Reshaping a minibinder against a TerB family protein

The binder in this study covered a mostly helical surface on a TerB family tellurite resistance protein from Fulvivirga, where aromatic and aliphatic side chains lie among lysines and other polar groups. The starting design, a 64-residue minibinder, laid two helices against that surface. All structures here were computed rather than measured, so every effect on binding should be read as a prediction.

Target sequence: MKSISVNTKLYYLLTYADGELHEKEKEMGEKMLWHEAMSKEKFNDQISILEKESKEAIFADCMKELKSFTQNDQINCLAWMCLIANADGFMDKNEWDLIYRIYHKQLGLTLSDITARQKELHRFIMQYRDIPEASATPAKKPETEVKKSDYKPSKSDKPKLSFPM

Starting binder, the first lead: QSLSEILRELIDEFKYYLYQGYFEYLMSRLENNEDLTEEEKDEIFEEILEKAEEFRKELDKIFQ

In silico complex, binder last:
């Protein structure tokens, strides 16, 4: 798990561990990969490794690594979690229980700081309406403000009408 | 893209704004409450999730 990015671990815990892949969560996940300069191939390889581990082991490892990040990097990771969780317009209890557990109980962050970053990220990805990523080649980004990671989504339950981000 | 599709998208954005603002406000008040134990905050957080989902359903009815 050392070679697996924190964003991939968080995405896995949020979406893959308990369910079906939701189309809008997949789309948001691809925008995250693009923005973080992560290839789909590396992401899929990392997910395959995570599938062999227990959720509890992944969570513990992820929290240990995430606690070593700067506060800004922690906020960035949580902002992606919120973007992904909100992508289908459904307030999934299990997803928001996980987000609350991490940002409040583990890290002591505030939701307002996280959603401020979430709105910044959303504006960036709306400028790139379709993901131009046919390959793993990193795009030149306006800021390079983030630590990079890979992931792939899945989620249970039928989605409701989505809210735009 | 038709004019009716454009209007639908604007309404969806507005619903999201209201929904997110409602949830953010409640969580901000919960996080900053110094009189609550962490266990009490956890219980109220679950209620906030229920209220947010109820609010989202009402917004869908209003704009449907």
């Amino acid at each position: 798990m050392k070679s697996i990015s924190v964003n991939t671990k968080l995405y896995y815990l949020l979406t893959y561990a308990d369910g079906e892949l939701h189309e809008k969560e997949k789309e948001m996940g691809e925008k995250m990969l693009w923005h973080e300069a992560m290839s789909k191939e590396k992401f899929n390889d990392q997910i395959s490794i995570l599938e062999k581990e227990s959720k509890e082991a992944i969570f513990a490892d992820c929290m240990k690594e995430l606690k070593s990040f700067t506060q800004n990097d922690q906020i960035n990771c949580l902002a992606w979690m919120c973007l992904i969780a909100n992508a289908d317009g459904f307030m999934d209890k299990n997803e928001w229980d996980l987000i609350y557990r991490i940002y409040h109980k583990q890290l002591g962050l505030t939701l307002s700081d996280i959603t401020a970053r979430q709105k910044e990220l959303h504006r960036f990805i709306m400028q790139y309406r379709d993901i131009p990523e046919a390959s793993a080649t990193p795009a030149k980004k306006p800021e390079t403000e983030v630590k990079k990671s890979d992931y792939k989504p899945s989620k249970s339950d039928k989605p409701k009408l989505s809210f735009p981000m | 893209q038709s004019l009716s599709e454009i209007l639908r998208e604007l309404i969806d954005e507005f619903k999201y704004y209201l929904y997110q603002g409602y949830f953010e406000y409640l969580m901000s008040r919960l996080e900053n409450n110094e009189d609550l134990t962490e266990e009490e905050k956890d219980e109220i957080f679950e209620e906030i999730l229920e209220k947010a989902e109820e609010f989202r359903k009402e917004l869908d009815k209003i704009f449907q």

Mutant 1. Glu13Asp + Phe45Ile + Arg56Leu scored far below the starting design. On the binder's first helix, Glu13 had touched target Pro164. On the second, Phe45 had rested against target Trp96, Asp97 and Tyr100, and Arg56 against target Phe163. The mutant could not be placed reliably on the target. Losing the broad phenyl ring was a plausible cause, but the effects of the three swaps could not be separated.

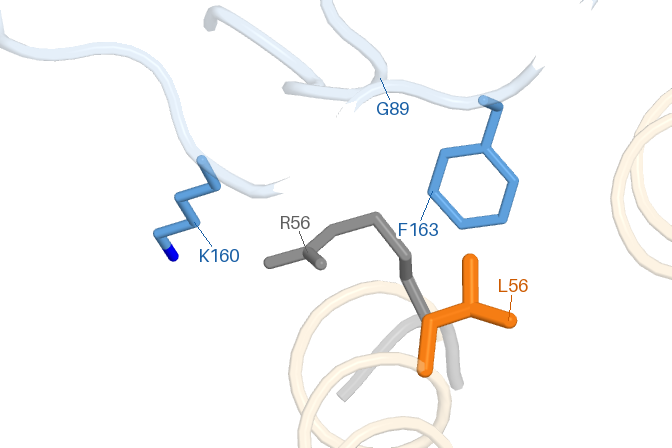
Arg56Leu is shown near target Gly89, Lys160 and Phe163, with the old side chain in gray, the new one in orange and target residues in blue. These views use one predicted model apiece and draw its polar contacts as dashes; some don't hold up in repeat predictions, and the text doesn't count them.

Mutant 2. Glu38Tyr ranked lower than the starting design. Glu38, on the binder's second helix, had made a hydrogen bond to target His104 and a salt bridge with target Lys105. No dependable binding mode emerged with tyrosine, which can hydrogen bond but lacks the negative charge that probably suited this spot.

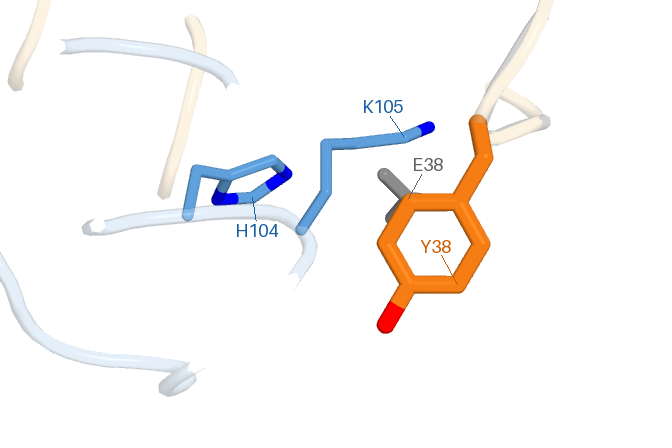
Glu38Tyr is shown beside target His104 and Lys105.

Mutant 3. The predicted effect of Tyr16Ser was positive, and this mutant became the current lead. Tyr16, on the first helix, had hydrogen bonded to target Asn86 and leaned on the target's tail, from Phe163 to Met165. Serine kept the Asn86 bond and sat against target Gly89. The binder shifted, bringing its Tyr19 and Arg56 onto target Phe90 while its Phe23 left target Met91. A smaller side chain may have let the helix settle closer to this target loop.

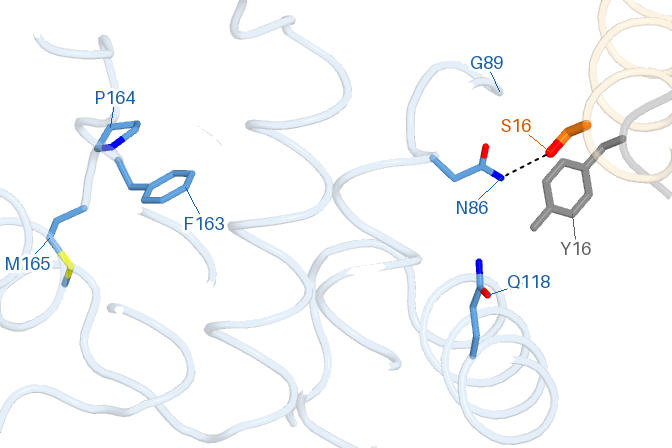
Tyr16Ser is shown with target Asn86, Gly89, Gln118 and Phe163 through Met165.

Mutant 4. With Ser16Asn + Met27Leu + Arg56Phe, predicted binding was much weaker than for the current lead. The swaps altered the serine next to target Asn86 and Gly89, a first-helix methionine lying on target Tyr100 and Leu111, and the arginine on target Phe90. The mutant's position on the target was uncertain, so its contacts could not show which swap mattered.

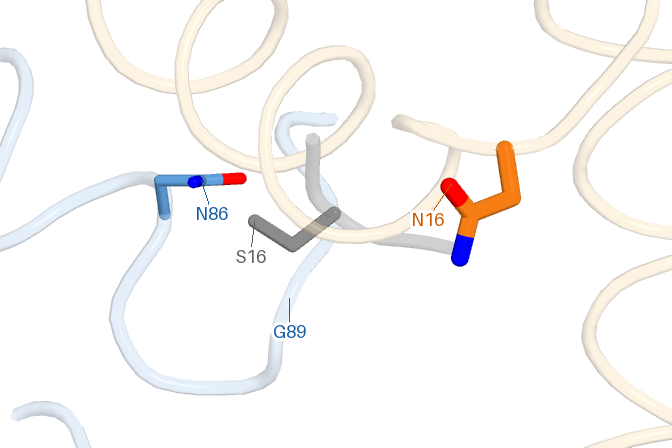
Ser16Asn is shown next to target Asn86 and Gly89.

Mutant 5. Ser16Met + Phe23Ile + Asp42Pro ranked far lower than the current lead. Binder Ser16 had bonded to target Asn86, and binder Phe23 had covered target Trp96. Asp42, on the second helix, had made a hydrogen bond to target Tyr100 and a salt bridge with target Lys105. No convincing complex formed in the model. Proline removes that charge and tends to break helices, making it a suspect, though it was not tested alone.

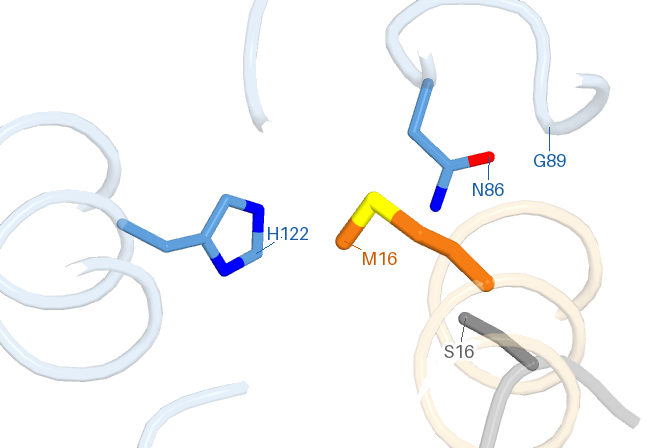
Ser16Met is shown with target Asn86, Gly89 and His122.

Mutant 6. Phe23Val + Glu46Lys + Arg56Glu had a strongly negative predicted effect. The binder adopted a different arrangement: its residue 23 left target Trp96 and only grazed Phe163, while its residue 56 moved from target Phe90 to Ser162. Glu46, on the second helix, had paired with target Lys93 despite lying near the like-charged Asp97, whereas lysine found no lasting partner. The charge reversals may have unsettled the original fit.

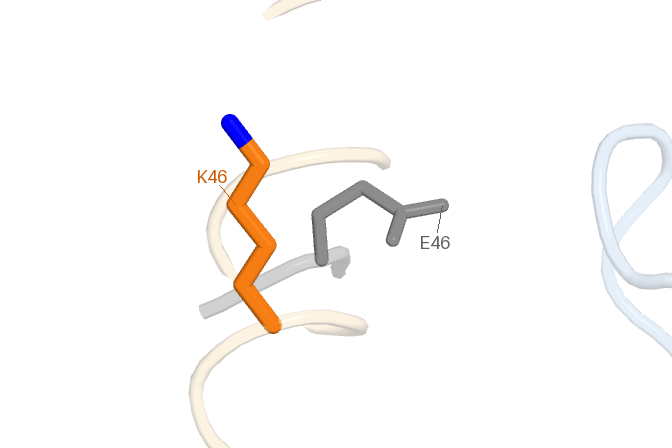
Glu46Lys is shown with no target residue close enough to be drawn.

Mutant 7. Tyr19Asp scored far below the current lead. This first-helix tyrosine had lain against target Phe90 and hydrogen bonded to the backbone of target Met91. With aspartate, the binder had no well-defined placement. A short, charged side chain probably could neither span the same distance nor tolerate such nonpolar neighbors.

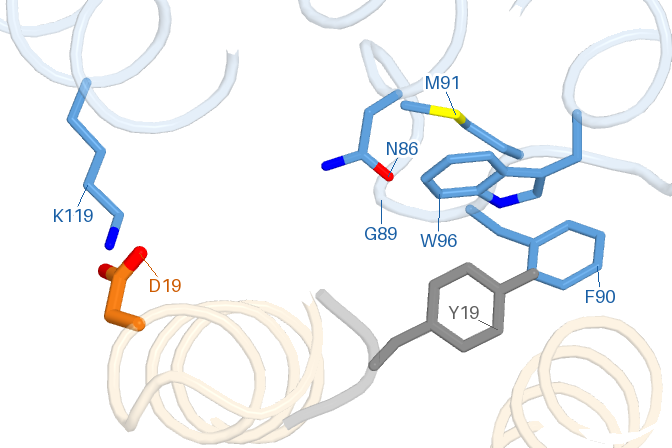
Tyr19Asp is shown among target residues including Phe90, Met91 and Trp96.

Mutant 8. Predicted binding was much weaker after Asp42Trp. The aspartate had engaged both Tyr100 and Lys105 on the target, and the mutant yielded no trustworthy complex. Tryptophan is bulky and cannot form a salt bridge, so this result, like the earlier one involving proline, was consistent with a preference for a small acid here.

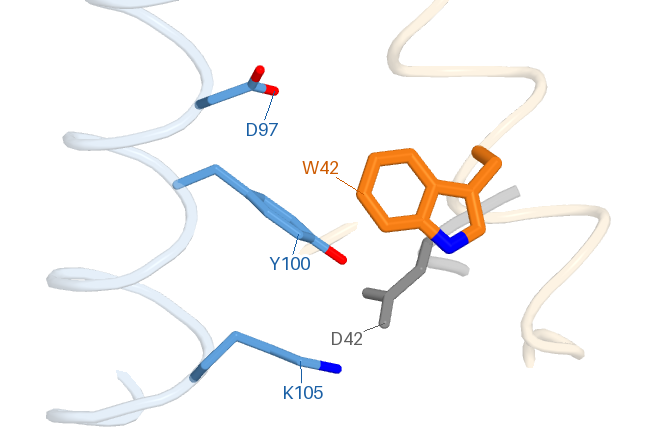
Asp42Trp is shown with target Asp97, Tyr100 and Lys105.

Mutant 9. Phe45Asn ranked lower than the current lead. Phenylalanine had spanned target Trp96, Asp97 and Tyr100. Asparagine stayed against Tyr100 and hydrogen bonded to Trp96, which binder Met27 now also touched. These additions apparently did not repay the loss of a large nonpolar face.

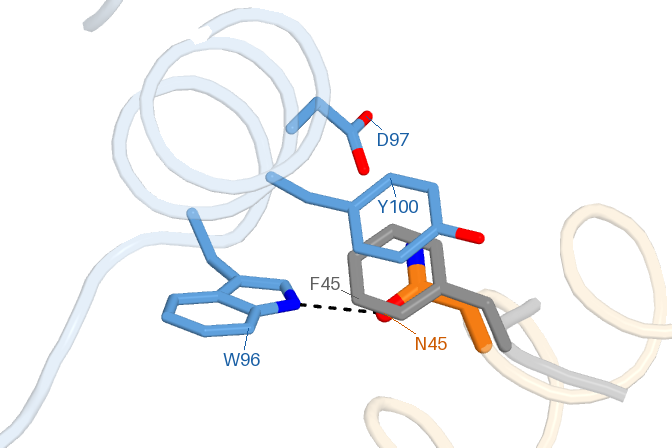
Phe45Asn is shown against target Trp96, Asp97 and Tyr100.

Mutant 10. For Glu31Leu, the predicted effect was negative. From the loop between the binder's helices, Glu31 had touched target Thr110 and hydrogen bonded to target Tyr103 and the backbone of Leu111. Leucine instead rested on target Tyr103 and His104. As the binder shifted, its Phe23 regained target Met91 and its Gln20 lost a hydrogen bond to target Gln118. The glutamate's directional bonds likely positioned the loop in a way that nonpolar contact could not.

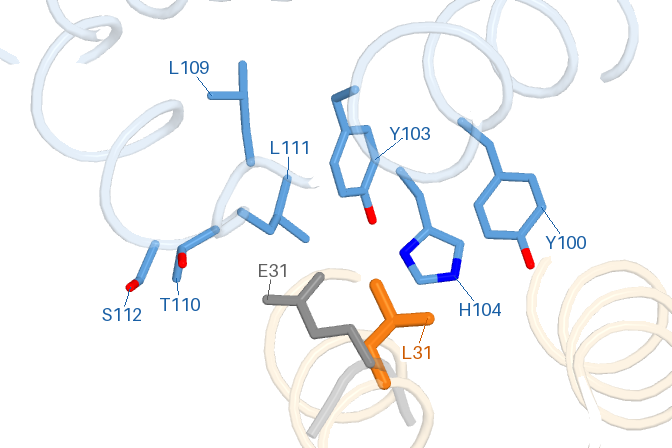
Glu31Leu is shown near target residues including Tyr103, His104, Thr110 and Leu111.

Mutant 11. Glu24Asn + Glu38Thr + Lys41Val scored far below the current lead. Glu24, on the first helix, had hydrogen bonded to target Thr115 and paired with target Lys119. On the second helix, Glu38 had engaged target His104 and Lys105, while Lys41 had only brushed target Tyr100 and His104. The mutant could not be placed with confidence, possibly because it removed acids facing separate target lysines at once.

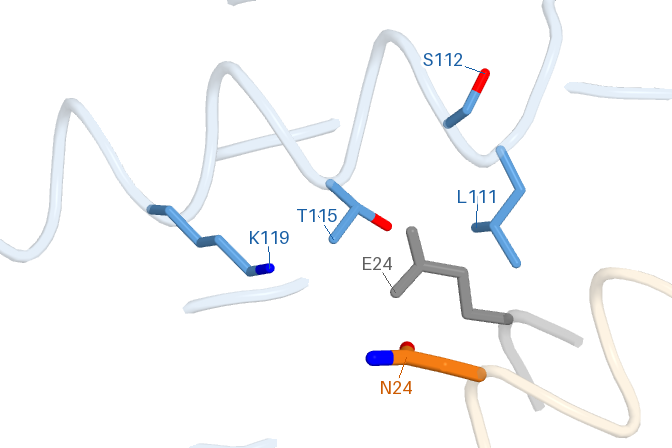
Glu24Asn is shown with target Leu111, Ser112, Thr115 and Lys119.

Mutant 12. Phe45Ser gave weaker predicted binding than the current lead. Of the ring's target partners, serine retained only Tyr100. Binder Glu24 and Met27 picked up target Leu111 and Trp96, respectively, but Glu24 lost its salt bridge with target Lys119. Binder Ser16 also left target Gly89, and binder Tyr19 lost its bond to the target Met91 backbone. Together with the asparagine result, this suggested that small polar groups were poor substitutes for the ring.

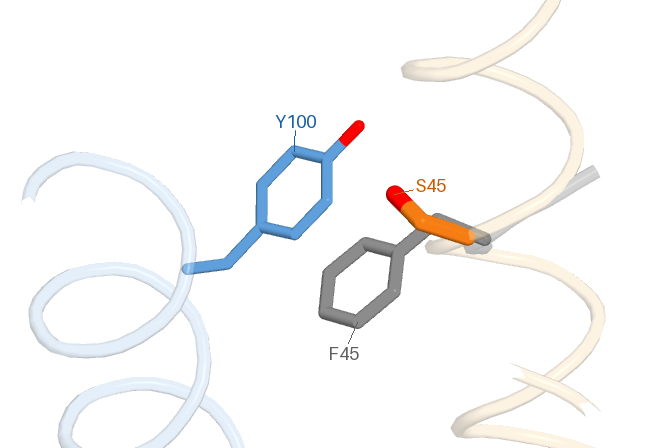
Phe45Ser is shown beside target Tyr100.

Mutant 13. Tyr17Glu + Gly21Asp + Phe23Val scored above the current lead and replaced it, with Ser16 retained. All three swaps lay on the first helix. Residue 17 had no stable target contact before or after, and Val23 stayed on target Trp96. Asp21 made a salt bridge with target Lys119, taking over from binder Glu24 at a position where glycine had held no partner. The binder shifted, and its Tyr19 hydrogen bonded to target Trp96, its Glu24 met target Ser112, and its Glu31 settled against target Tyr103. No swap could be credited alone, but Phe23Val, also part of mutant 6, was evidently tolerated in this combination.

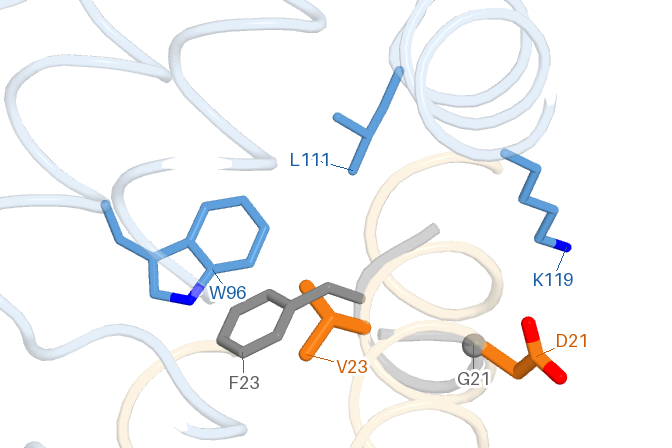
Phe23Val and Gly21Asp are shown with target Trp96, Leu111 and Lys119.

Mutant 14. Asp12Asn + Glu13Phe + Glu24Ser ranked higher, and all three first-helix swaps passed into the current lead. Residue 12 had no steady target partner in either form. Glu13 had also lacked one by this stage, but phenylalanine lay against target His122, Arg123 and Met126. Ser24 kept the hydrogen bond to target Thr115 and touched Leu111 in place of Ser112. With another shift, binder Glu9 paired with target Arg129, and binder Glu17 paired with target Arg123 while resting on Lys119. Binder Ser16 lost its bond to target Asn86, and binder Met27 left target Tyr100. Covering more of the target helix plausibly outweighed these losses, although no swap was isolated.

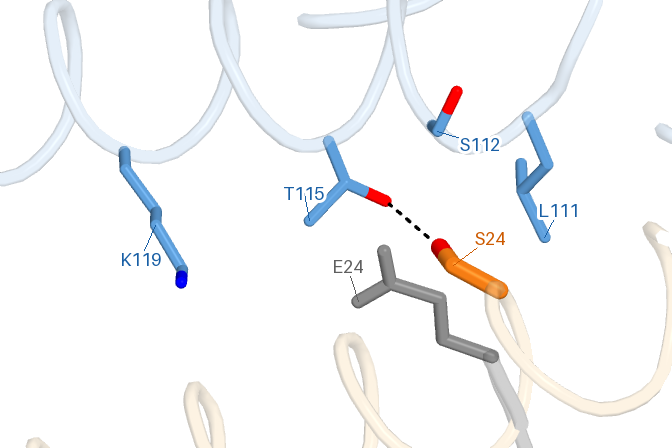
Glu24Ser is shown near target Leu111, Ser112, Thr115 and Lys119.

Mutant 15. Predicted binding was stronger with Gln20Met, which was carried into the current lead. On the first helix, glutamine had contacted only target Gln118. Methionine kept that neighbor and also reached target Cys82, Trp96 and Thr115. Binder Ser16 recovered its bond to target Asn86, and binder Met27 met target Trp96. A flexible, nonpolar side chain probably filled this partly hydrophobic space better than an amide of similar size.

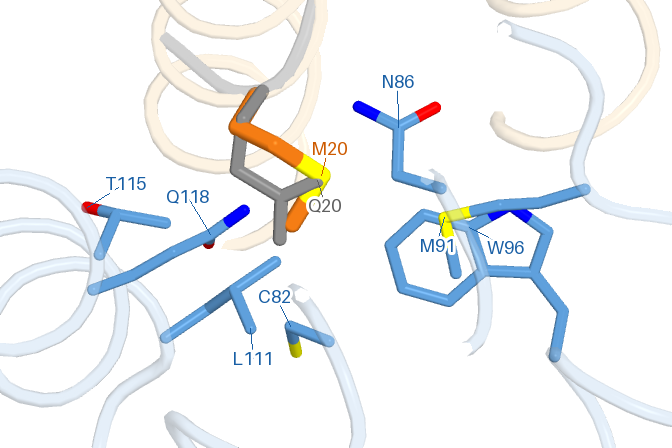
Gln20Met is shown among target residues including Cys82, Trp96, Thr115 and Gln118.

Mutant 16. Tyr19Asp + Asp21Ser + Ser24Glu ranked far lower than the current lead. The binder sat differently on the target. Its Tyr19 had lain on target Met91 and Trp96 and hydrogen bonded to the latter, whereas aspartate scarcely reached target Lys93. Residue 21 traded its salt bridge with target Lys119 for a hydrogen bond to Trp96 and contact with Trp96 and Tyr100. Residue 24 stayed on target Leu111 but lost its bond to Thr115. Tyr19Asp had been costly alone in an earlier lead, so it likely contributed here.

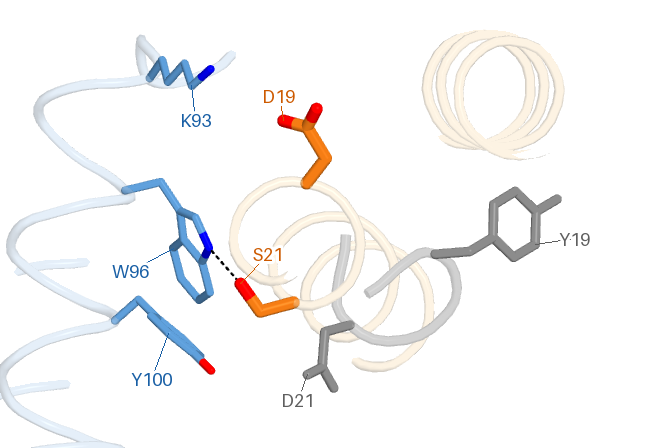
Asp21Ser and Tyr19Asp are shown with target Lys93, Trp96 and Tyr100.

The best design overall was mutant 15, carrying Asp12Asn + Glu13Phe + Tyr16Ser + Tyr17Glu + Gln20Met + Gly21Asp + Phe23Val + Glu24Ser. It ranked far higher than the starting design, and its interface was predicted with confidence.

Final binder: QSLSEILRELINFFKSELYMDYVSYLMSRLENNEDLTEEEKDEIFEEILEKAEEFRKELDKIFQ

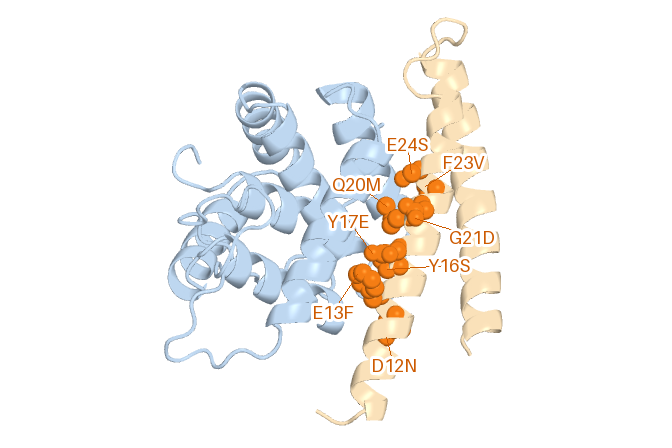
The whole final complex is shown with the target in pale blue, the binder in pale orange and the side chains that differ from the start as orange spheres.

For this target, the predictions favored a nonpolar center around target Trp96, built from aromatic rings at binder positions 19 and 45 and methionine at 20, alongside binder Val23, Met27 and Leu49. They also favored a small polar serine at binder position 16, facing target Asn86, and a hydrogen-bonding glutamate at 31, facing target Tyr103 and the Leu111 backbone. Acids at binder positions 38 and 42 suited target Lys105.

Other features had support only from combined swaps: binder Phe13 against target His122, Arg123 and Met126, binder Ser24 bonded to target Thr115, and acids at binder positions 17, 21 and 46 opposite target Arg123, Lys119 and Lys93, respectively. The predictions argued against replacing the central aromatic rings with small polar or charged groups, and against trading well-paired acids for bulky neutral ones. Less directly, they also disfavored proline or charge reversals on the binding face of the second helix.